Designing a nanobody against phosphoglycerate mutase

A carboxylate on a protein surface is comfortable in water, and a binder that covers it must make up for the water it displaces. That is the problem at this site on phosphoglycerate mutase, where glutamate and aspartate side chains lie across a patch of helix, strand and loop.

The target sequence is: MNYLYLMRHGQTRFNLQGRIQGACDSPLTEEGKEQALAAHQYFQEQAISFDKIYSSTQERACDTAELVTGRTDYIRLKGLKEQDFGAFEGQQEYLNPPLQGDIGYGDYFVTFGGESYRDVRKRMEETIGGIMEEADNQSVLVVSHGAAIAQFFRQVLTDFPRVRMRNCAILTFTYEDGHYDLQSIVDPVNKETLYQKEGKEKEKK

The starting nanobody is: QLQLVESGGGLVQAGGSMRLSCAASRNDDYVYMGWHRQAPGKQRELVAKILNTHIYYADSVKGRFTISRDNTKNTVYLQMNSLKVEDTAVYYCAARIHYQPEKYWGQGTQVTVSS

The predicted pose of the binder on its target:
């Protein structure tokens, strides 16, 4: 059974300031670093180790991956980047349009030079699919971004939980030949399980 | 219920070529279509697959086999060139519909490569 651990980066300055952050980047806050270390503790307490570690090429994700794992040998992939918000990059989040149900912001940002939600879904599924198909990748960590992760699970699941994507939230999937089965969503910072698959049996040694 | 029907198997001399076809009974959104094989006394093994738009081959067949798909007919093909005696097996078509956990299998077609 192959496992995907998909997580959002820790809090950044733009997160704290309420600024739109897709293609642009800002450093992790001290709080963001602490969130990443809480995720590290969670993986240690669960006895979870990774065959390989992957991150978005954006520094906020790279720094999170380093703090979560204590390693620098992670693989950077552009396909894991956050949605590009175009001309809205760096602006206040209250300028965002209302969410449109299952499509999030939909195509709103396309006319401003950003990405379509369909393109984000496609590149995330292709990139993560490629990761999960690599030989010997039975347990992998992937560090990405809130909107990108949301579009990913909307692309690969027909029935998905309505939970807010918190900084350093961890989604656990099993994977086989294009099929993703969401097992849990945890918030390691608050030690809270946000979603648990019904009827899951206890893990064997 | 989805049905997969393989065709094109049979007897071939080593060094020869053969083309397998697999037709799906429904027009669906297939995330996975692929070929597996089972030689006598061995476990079923992957030969080639199309996962969304990406193609993967087992090391043992790279450069000799080509998988392709005709979406208008829900058909996947396996072109087998430079066949070897060790390619002798029952070849199975497999498919998975996007969002669904179930993997569907065909009945298999025998490929026999004689020296």

All structures and outcomes here are computed rather than measured, with each effect on binding taken from how a structure prediction model rates the variant's interface. Residues are numbered sequentially along each chain, not by an antibody scheme. Each step changes the binder and is compared with the reference, meaning the best design so far.

At the start, binder Y32 in CDR1, the first binding loop, rests against target D177. In CDR2, K49 forms salt bridges with target E133 and D177, L51 lies against the same pair, and Y56 touches E133. In CDR3, R96 and K103 engage target E176 and D177, H98 hydrogen-bonds to target E125, P101 meets target H179, and Y99 lies along target Q155 to T158.

Q: What happens with Y to I at position 56 and Q to G at position 100?

A: The predicted effect is strongly negative. In the reference, binder Y56 leans on target E133, while binder Q100 only grazes target H179. The variant cannot be placed reliably on the target, so its contacts are unknown. Losing the ring or loosening CDR3 with glycine could each be responsible, and neither change is kept.

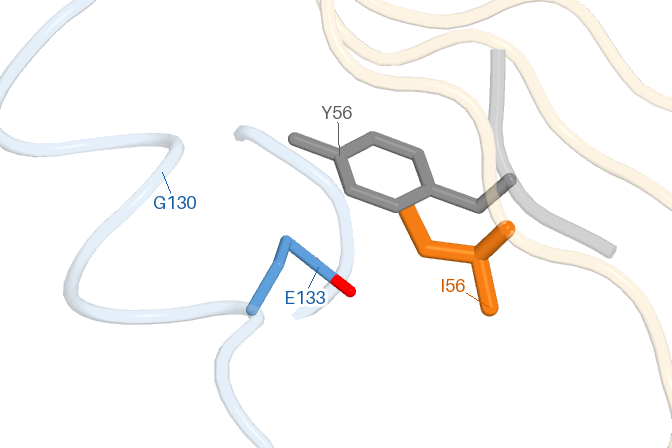
Y to I at position 56, with the old side chain in gray, the new one in orange and target G130 and E133 in blue. Dashes in these pictures mark polar contacts in a single prediction; the description keeps to bonds found in a majority of the models.

Q: How does the binder fare with Y to E at position 32 and H to L at position 98?

A: This pair has a large negative predicted effect and is dropped. Binder Y32 normally sits against target D177, and binder H98 hydrogen-bonds to target E125, but the variant has no trustworthy pose. Glutamate beside an aspartate would plausibly be repelled, and a leucine side chain cannot hydrogen-bond, though this step cannot separate those costs.

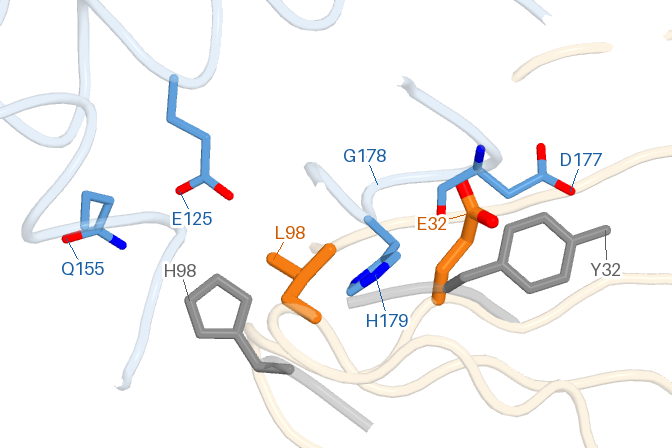
Y to E at position 32 and H to L at position 98, overlaid on the reference pose near target E125, Q155 and D177.

Q: What about L to M at position 51 with R to Q at position 96?

A: The predicted effect is roughly neutral, and the reference stays. The modelled binder, however, moves to another site. Position 51 leaves target E133 and D177 for L37, H40, L67 and G70. Binder R96 had hydrogen bonds to the backbone of target E176 and D177, a salt bridge with E176 and contact with H179, whereas Q96 hydrogen-bonds to target T72. A similar result in a different pose does not show that the original site tolerates these changes.

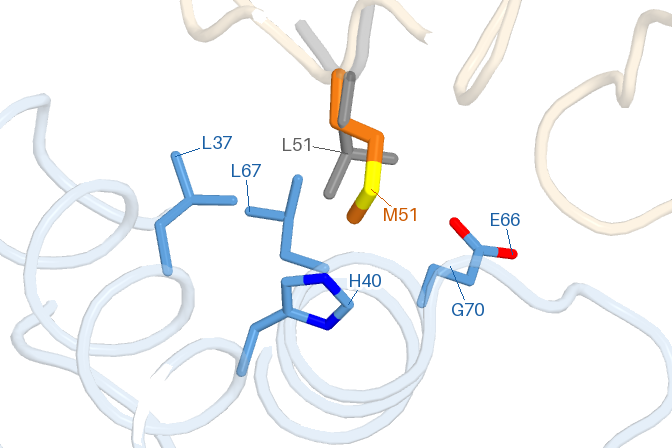
L to M at position 51 near target L37, H40, L67 and G70, with the reference binder overlaid on the variant's pose.

Q: What follows from K to Y at position 49 and H to Q at position 98?

A: The predicted effect is sharply negative, so both are discarded. Binder K49 pairs with target E133 and D177 in the reference, and binder H98 bonds to target E125, while the variant's placement is too uncertain to read. Removing a positive charge from beside those acids is a likely cause, but the glutamine may contribute.

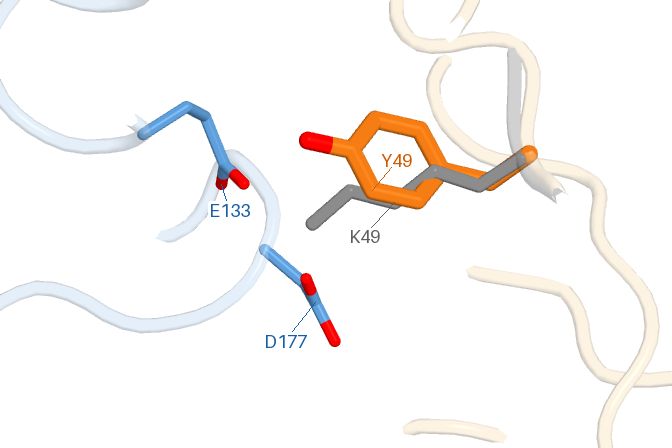
K to Y at position 49, overlaid on the reference pose beside target E133 and D177.

Q: And if Y to I at position 56 is combined with R to Q at position 96?

A: A strongly negative predicted effect leaves the reference in place. The binder gives up the ring against target E133 and the arginine that holds target E176 and D177, and no dependable pose emerges. Glutamine is shorter than arginine and uncharged, which may matter here, although the isoleucine could share the blame.

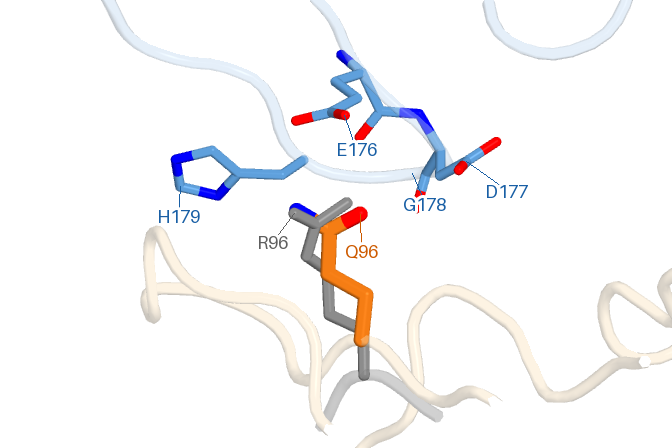
R to Q at position 96, overlaid on the reference pose with target E176, D177, G178 and H179.

Q: What does L to V at position 51 do on its own?

A: The predicted effect is strongly positive, and this variant becomes the reference. Valine sits against target E133 and D177 just as leucine does, so the differences lie elsewhere. Binder H54 now hydrogen-bonds to the backbone of target E126 and G130 and rests on G130. Meanwhile binder Y56 loses touch with target E133, and binder K103 loses its salt bridge with target E176. A reasonable inference is that the shorter side chain lets CDR2 settle against the helix, where glycine leaves the backbone accessible.

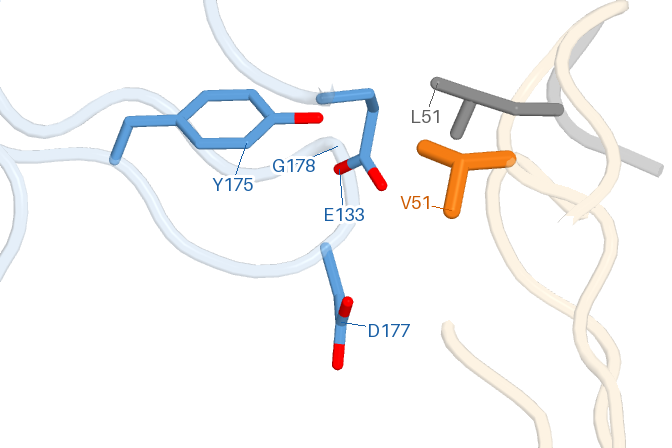
L to V at position 51, with target E133, Y175, D177 and G178.

Q: What comes of H to T at position 98?

A: The predicted effect is about neutral, and histidine stays. Its hydrogen bond to target E125 disappears in the variant, where threonine makes no consistent contact. That bond apparently contributes little, perhaps because water serves the glutamate just as well.

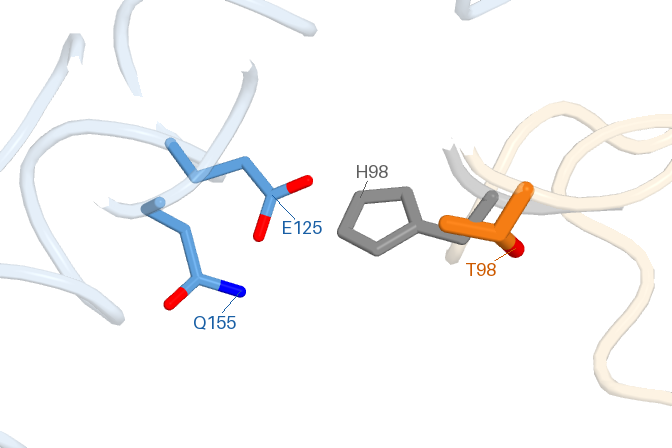
H to T at position 98, with target E125 and Q155.

Q: How do Y to F at position 32 and Y to N at position 56 work together?

A: Their predicted effect is positive, and both carry forward. Binder F32 keeps the ring contact with target D177, which evidently needs no hydroxyl. Binder Y56 has no steady contact in the reference, but N56 hydrogen-bonds to the backbone and side chain of target E133. Binder K103 also regains its salt bridge with target E176. The small amide looks well matched to this part of the helix, though neither change is tested alone.

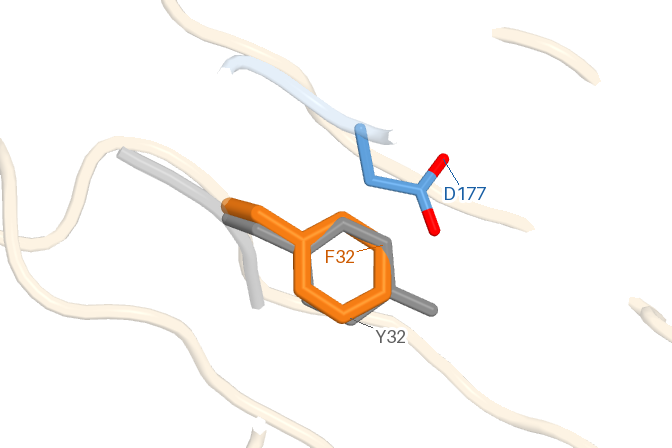
Y to F at position 32, beside target D177.

Q: What is the result of Y to F at position 99?

A: In the prediction the effect is essentially neutral, so tyrosine remains. Binder Y99 hydrogen-bonds to the backbone of target Q155 and lies on V156 and T158. F99 lacks that bond but contacts the whole stretch from Q155 to T158, and binder H98 gains contact with Q155. The ring appears to matter more than its hydroxyl, or the added packing offsets the loss.

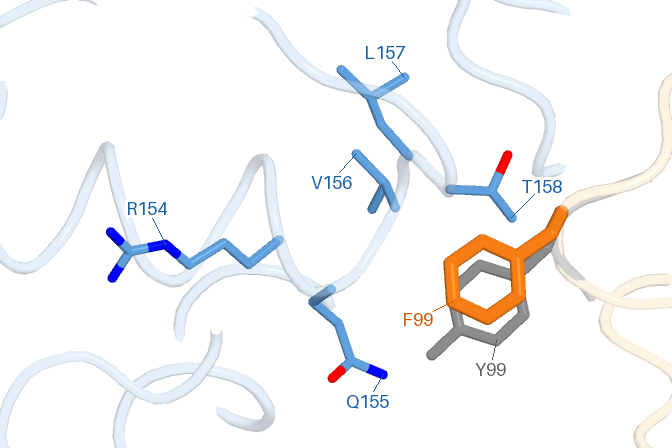
Y to F at position 99, with target R154 through T158.

Q: What happens with R to I at position 96 and P to E at position 101?

A: The predicted effect is heavily negative, and neither is retained. In the reference, binder R96 bonds to target E176 and D177, and both it and P101 touch target H179. The variant finds no reliable pose. Isoleucine cannot supply arginine's polar bonds, while glutamate removes proline's rigidity and adds negative charge near an acidic loop, so either could explain the result.

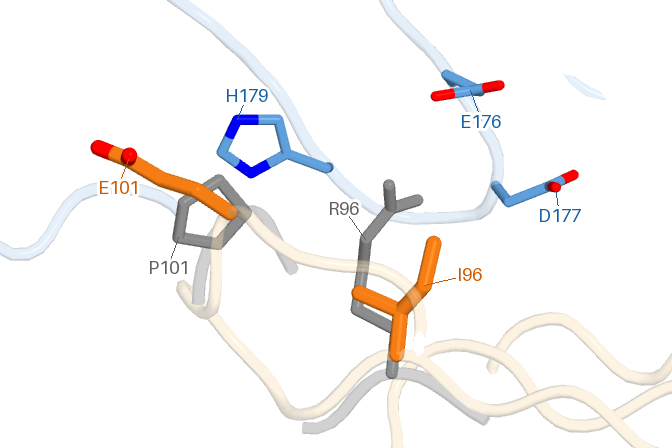
R to I at position 96 and P to E at position 101, overlaid on the reference pose with target E176, D177 and H179.

Q: What about V to Y at position 51 with R to K at position 96?

A: Here the predicted effect is strongly negative, and the reference holds. With the variant's placement uncertain, nothing can be said of what replaces valine's contacts with target E133 and D177 or arginine's with E176, D177 and H179. Tyrosine may be too bulky where valine outperforms leucine. Lysine keeps the charge but lacks the flat guanidinium group that lets arginine donate hydrogen bonds in several directions.

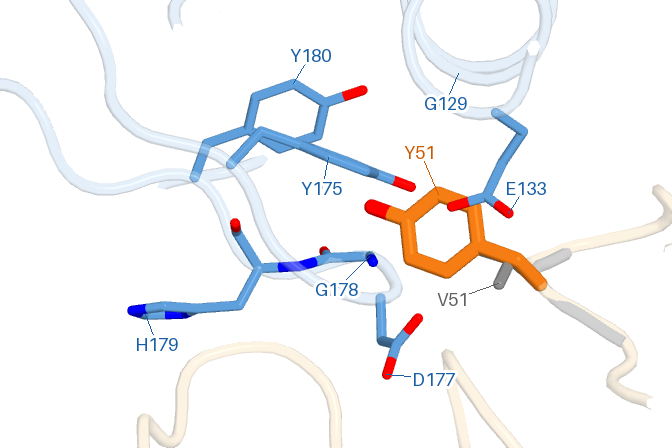
V to Y at position 51, overlaid on the reference pose near target G129, E133, Y175 and D177.

Q: How does the design respond to K to H at position 49 and Q to S at position 100?

A: The predicted effect is large and negative, so both are set aside. The salt bridges from binder K49 to target E133 and D177 give way to a hydrogen bond from H49 to E133. Serine, like glutamine, only brushes target H179. Binder T53 gains a hydrogen bond to target E126, and binder P101 loses contact with H179. Histidine is shorter than lysine and mostly uncharged, making lost charge pairing the likelier explanation, though not a proven one.

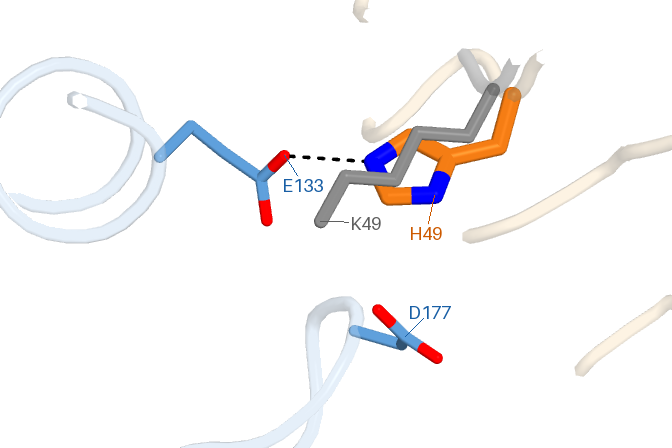
K to H at position 49, with target E133 and D177.

Q: What does K to Y at position 49 do alone?

A: Its predicted effect is strongly negative, and lysine stays. Tyrosine cannot form lysine's salt bridges with target E133 and D177, and the variant has no credible placement. This change is therefore damaging even without the glutamine that accompanied it earlier. Together with the histidine variant, it suggests that these acids need a positive partner.

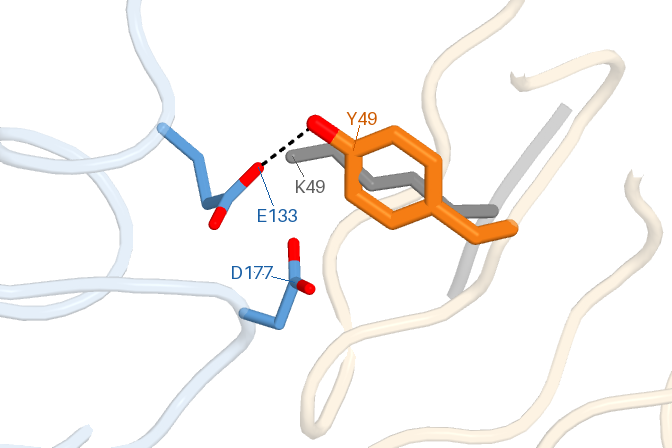
K to Y at position 49, overlaid on the reference pose with target E133 and D177.

Q: What follows from N to L at position 52 and H to R at position 98?

A: The predicted effect is positive, and the pair enters the reference. Binder N52 and H98 each offered a hydrogen bond to target E125. Now L52 rests against that glutamate while R98 forms a salt bridge with it, and binder Y99 adds contact with target L157. Glutamate has a nonpolar stem as well as a charged tip, so these side chains may serve complementary roles, but this step cannot divide the credit.

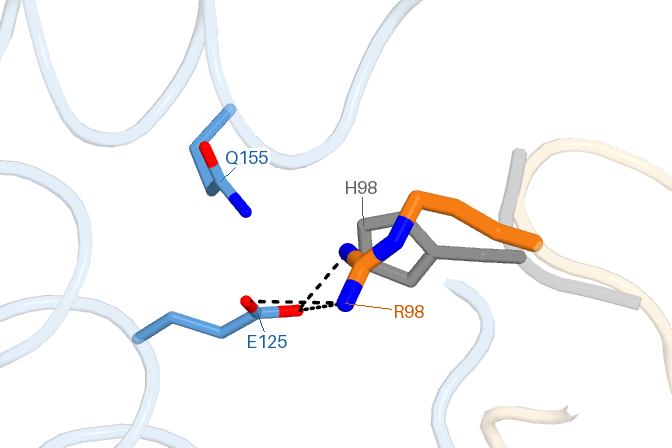
H to R at position 98, with target E125 and Q155.

Q: What comes of R to N at position 98?

A: A negative predicted effect keeps arginine in place. The salt bridge with target E125 is lost, and asparagine only skims E125 and Q155. Binder Y99 also loses target L157, and new contacts from binder L52 and T53 to target E126 do not compensate. Since histidine and threonine fare alike here, arginine's advantage probably comes from its reach and charge.

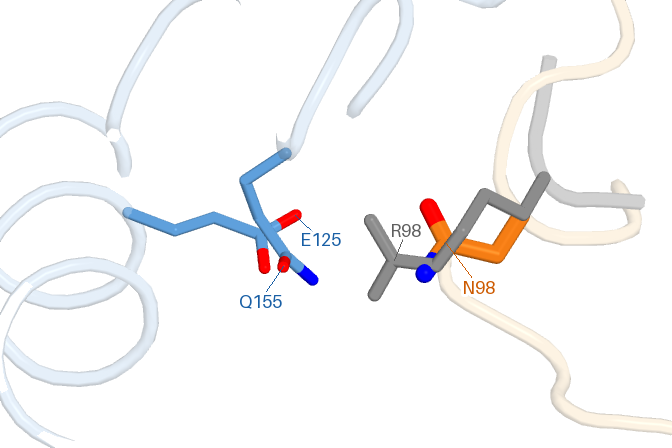
R to N at position 98, with target E125 and Q155.

The best design overall carries Y to F at position 32, L to V at position 51, N to L at position 52, Y to N at position 56 and H to R at position 98. Relative to the start, the predicted effect is strongly positive, and the interface is modelled with confidence.

Its sequence is: QLQLVESGGGLVQAGGSMRLSCAASRNDDYVFMGWHRQAPGKQRELVAKIVLTHINYADSVKGRFTISRDNTKNTVYLQMNSLKVEDTAVYYCAARIRYQPEKYWGQGTQVTVSS

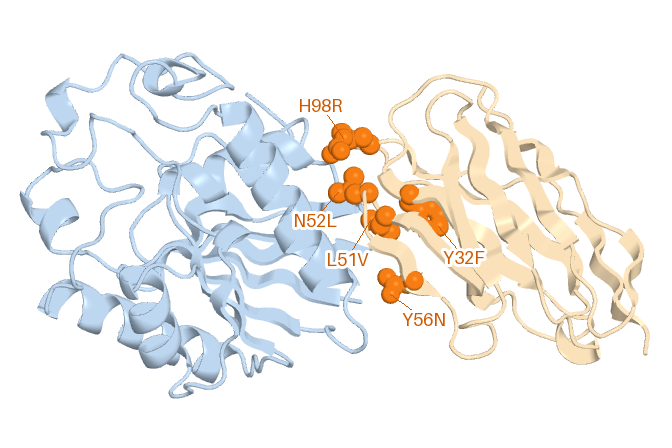
The whole final complex, with the target in pale blue, the binder in pale orange and side chains that differ from the start as orange spheres.

The predictions favor a binder that meets this target's acids with long, positively charged side chains: K49 for target E133 and D177, R98 for target E125, and R96 and K103 for target E176 and D177. Single changes support positions 49 and 98. Position 96 is only ever changed alongside another, and the case for K103 rests on its modelled contacts.

Around those charges, the predictions favor a compact valine at binder position 51, which appears to let H54 reach the helix backbone. An aromatic ring suits positions 32 and 99, with the hydroxyl seemingly optional. A small hydrogen-bonding amide at 56 and a leucine at 52 each belong to a favorable pair of changes. The things to avoid are uncharged replacements for K49 or R98, extra bulk at 51 and, less certainly, replacing R96 or adding acidic side chains at 32 and 101.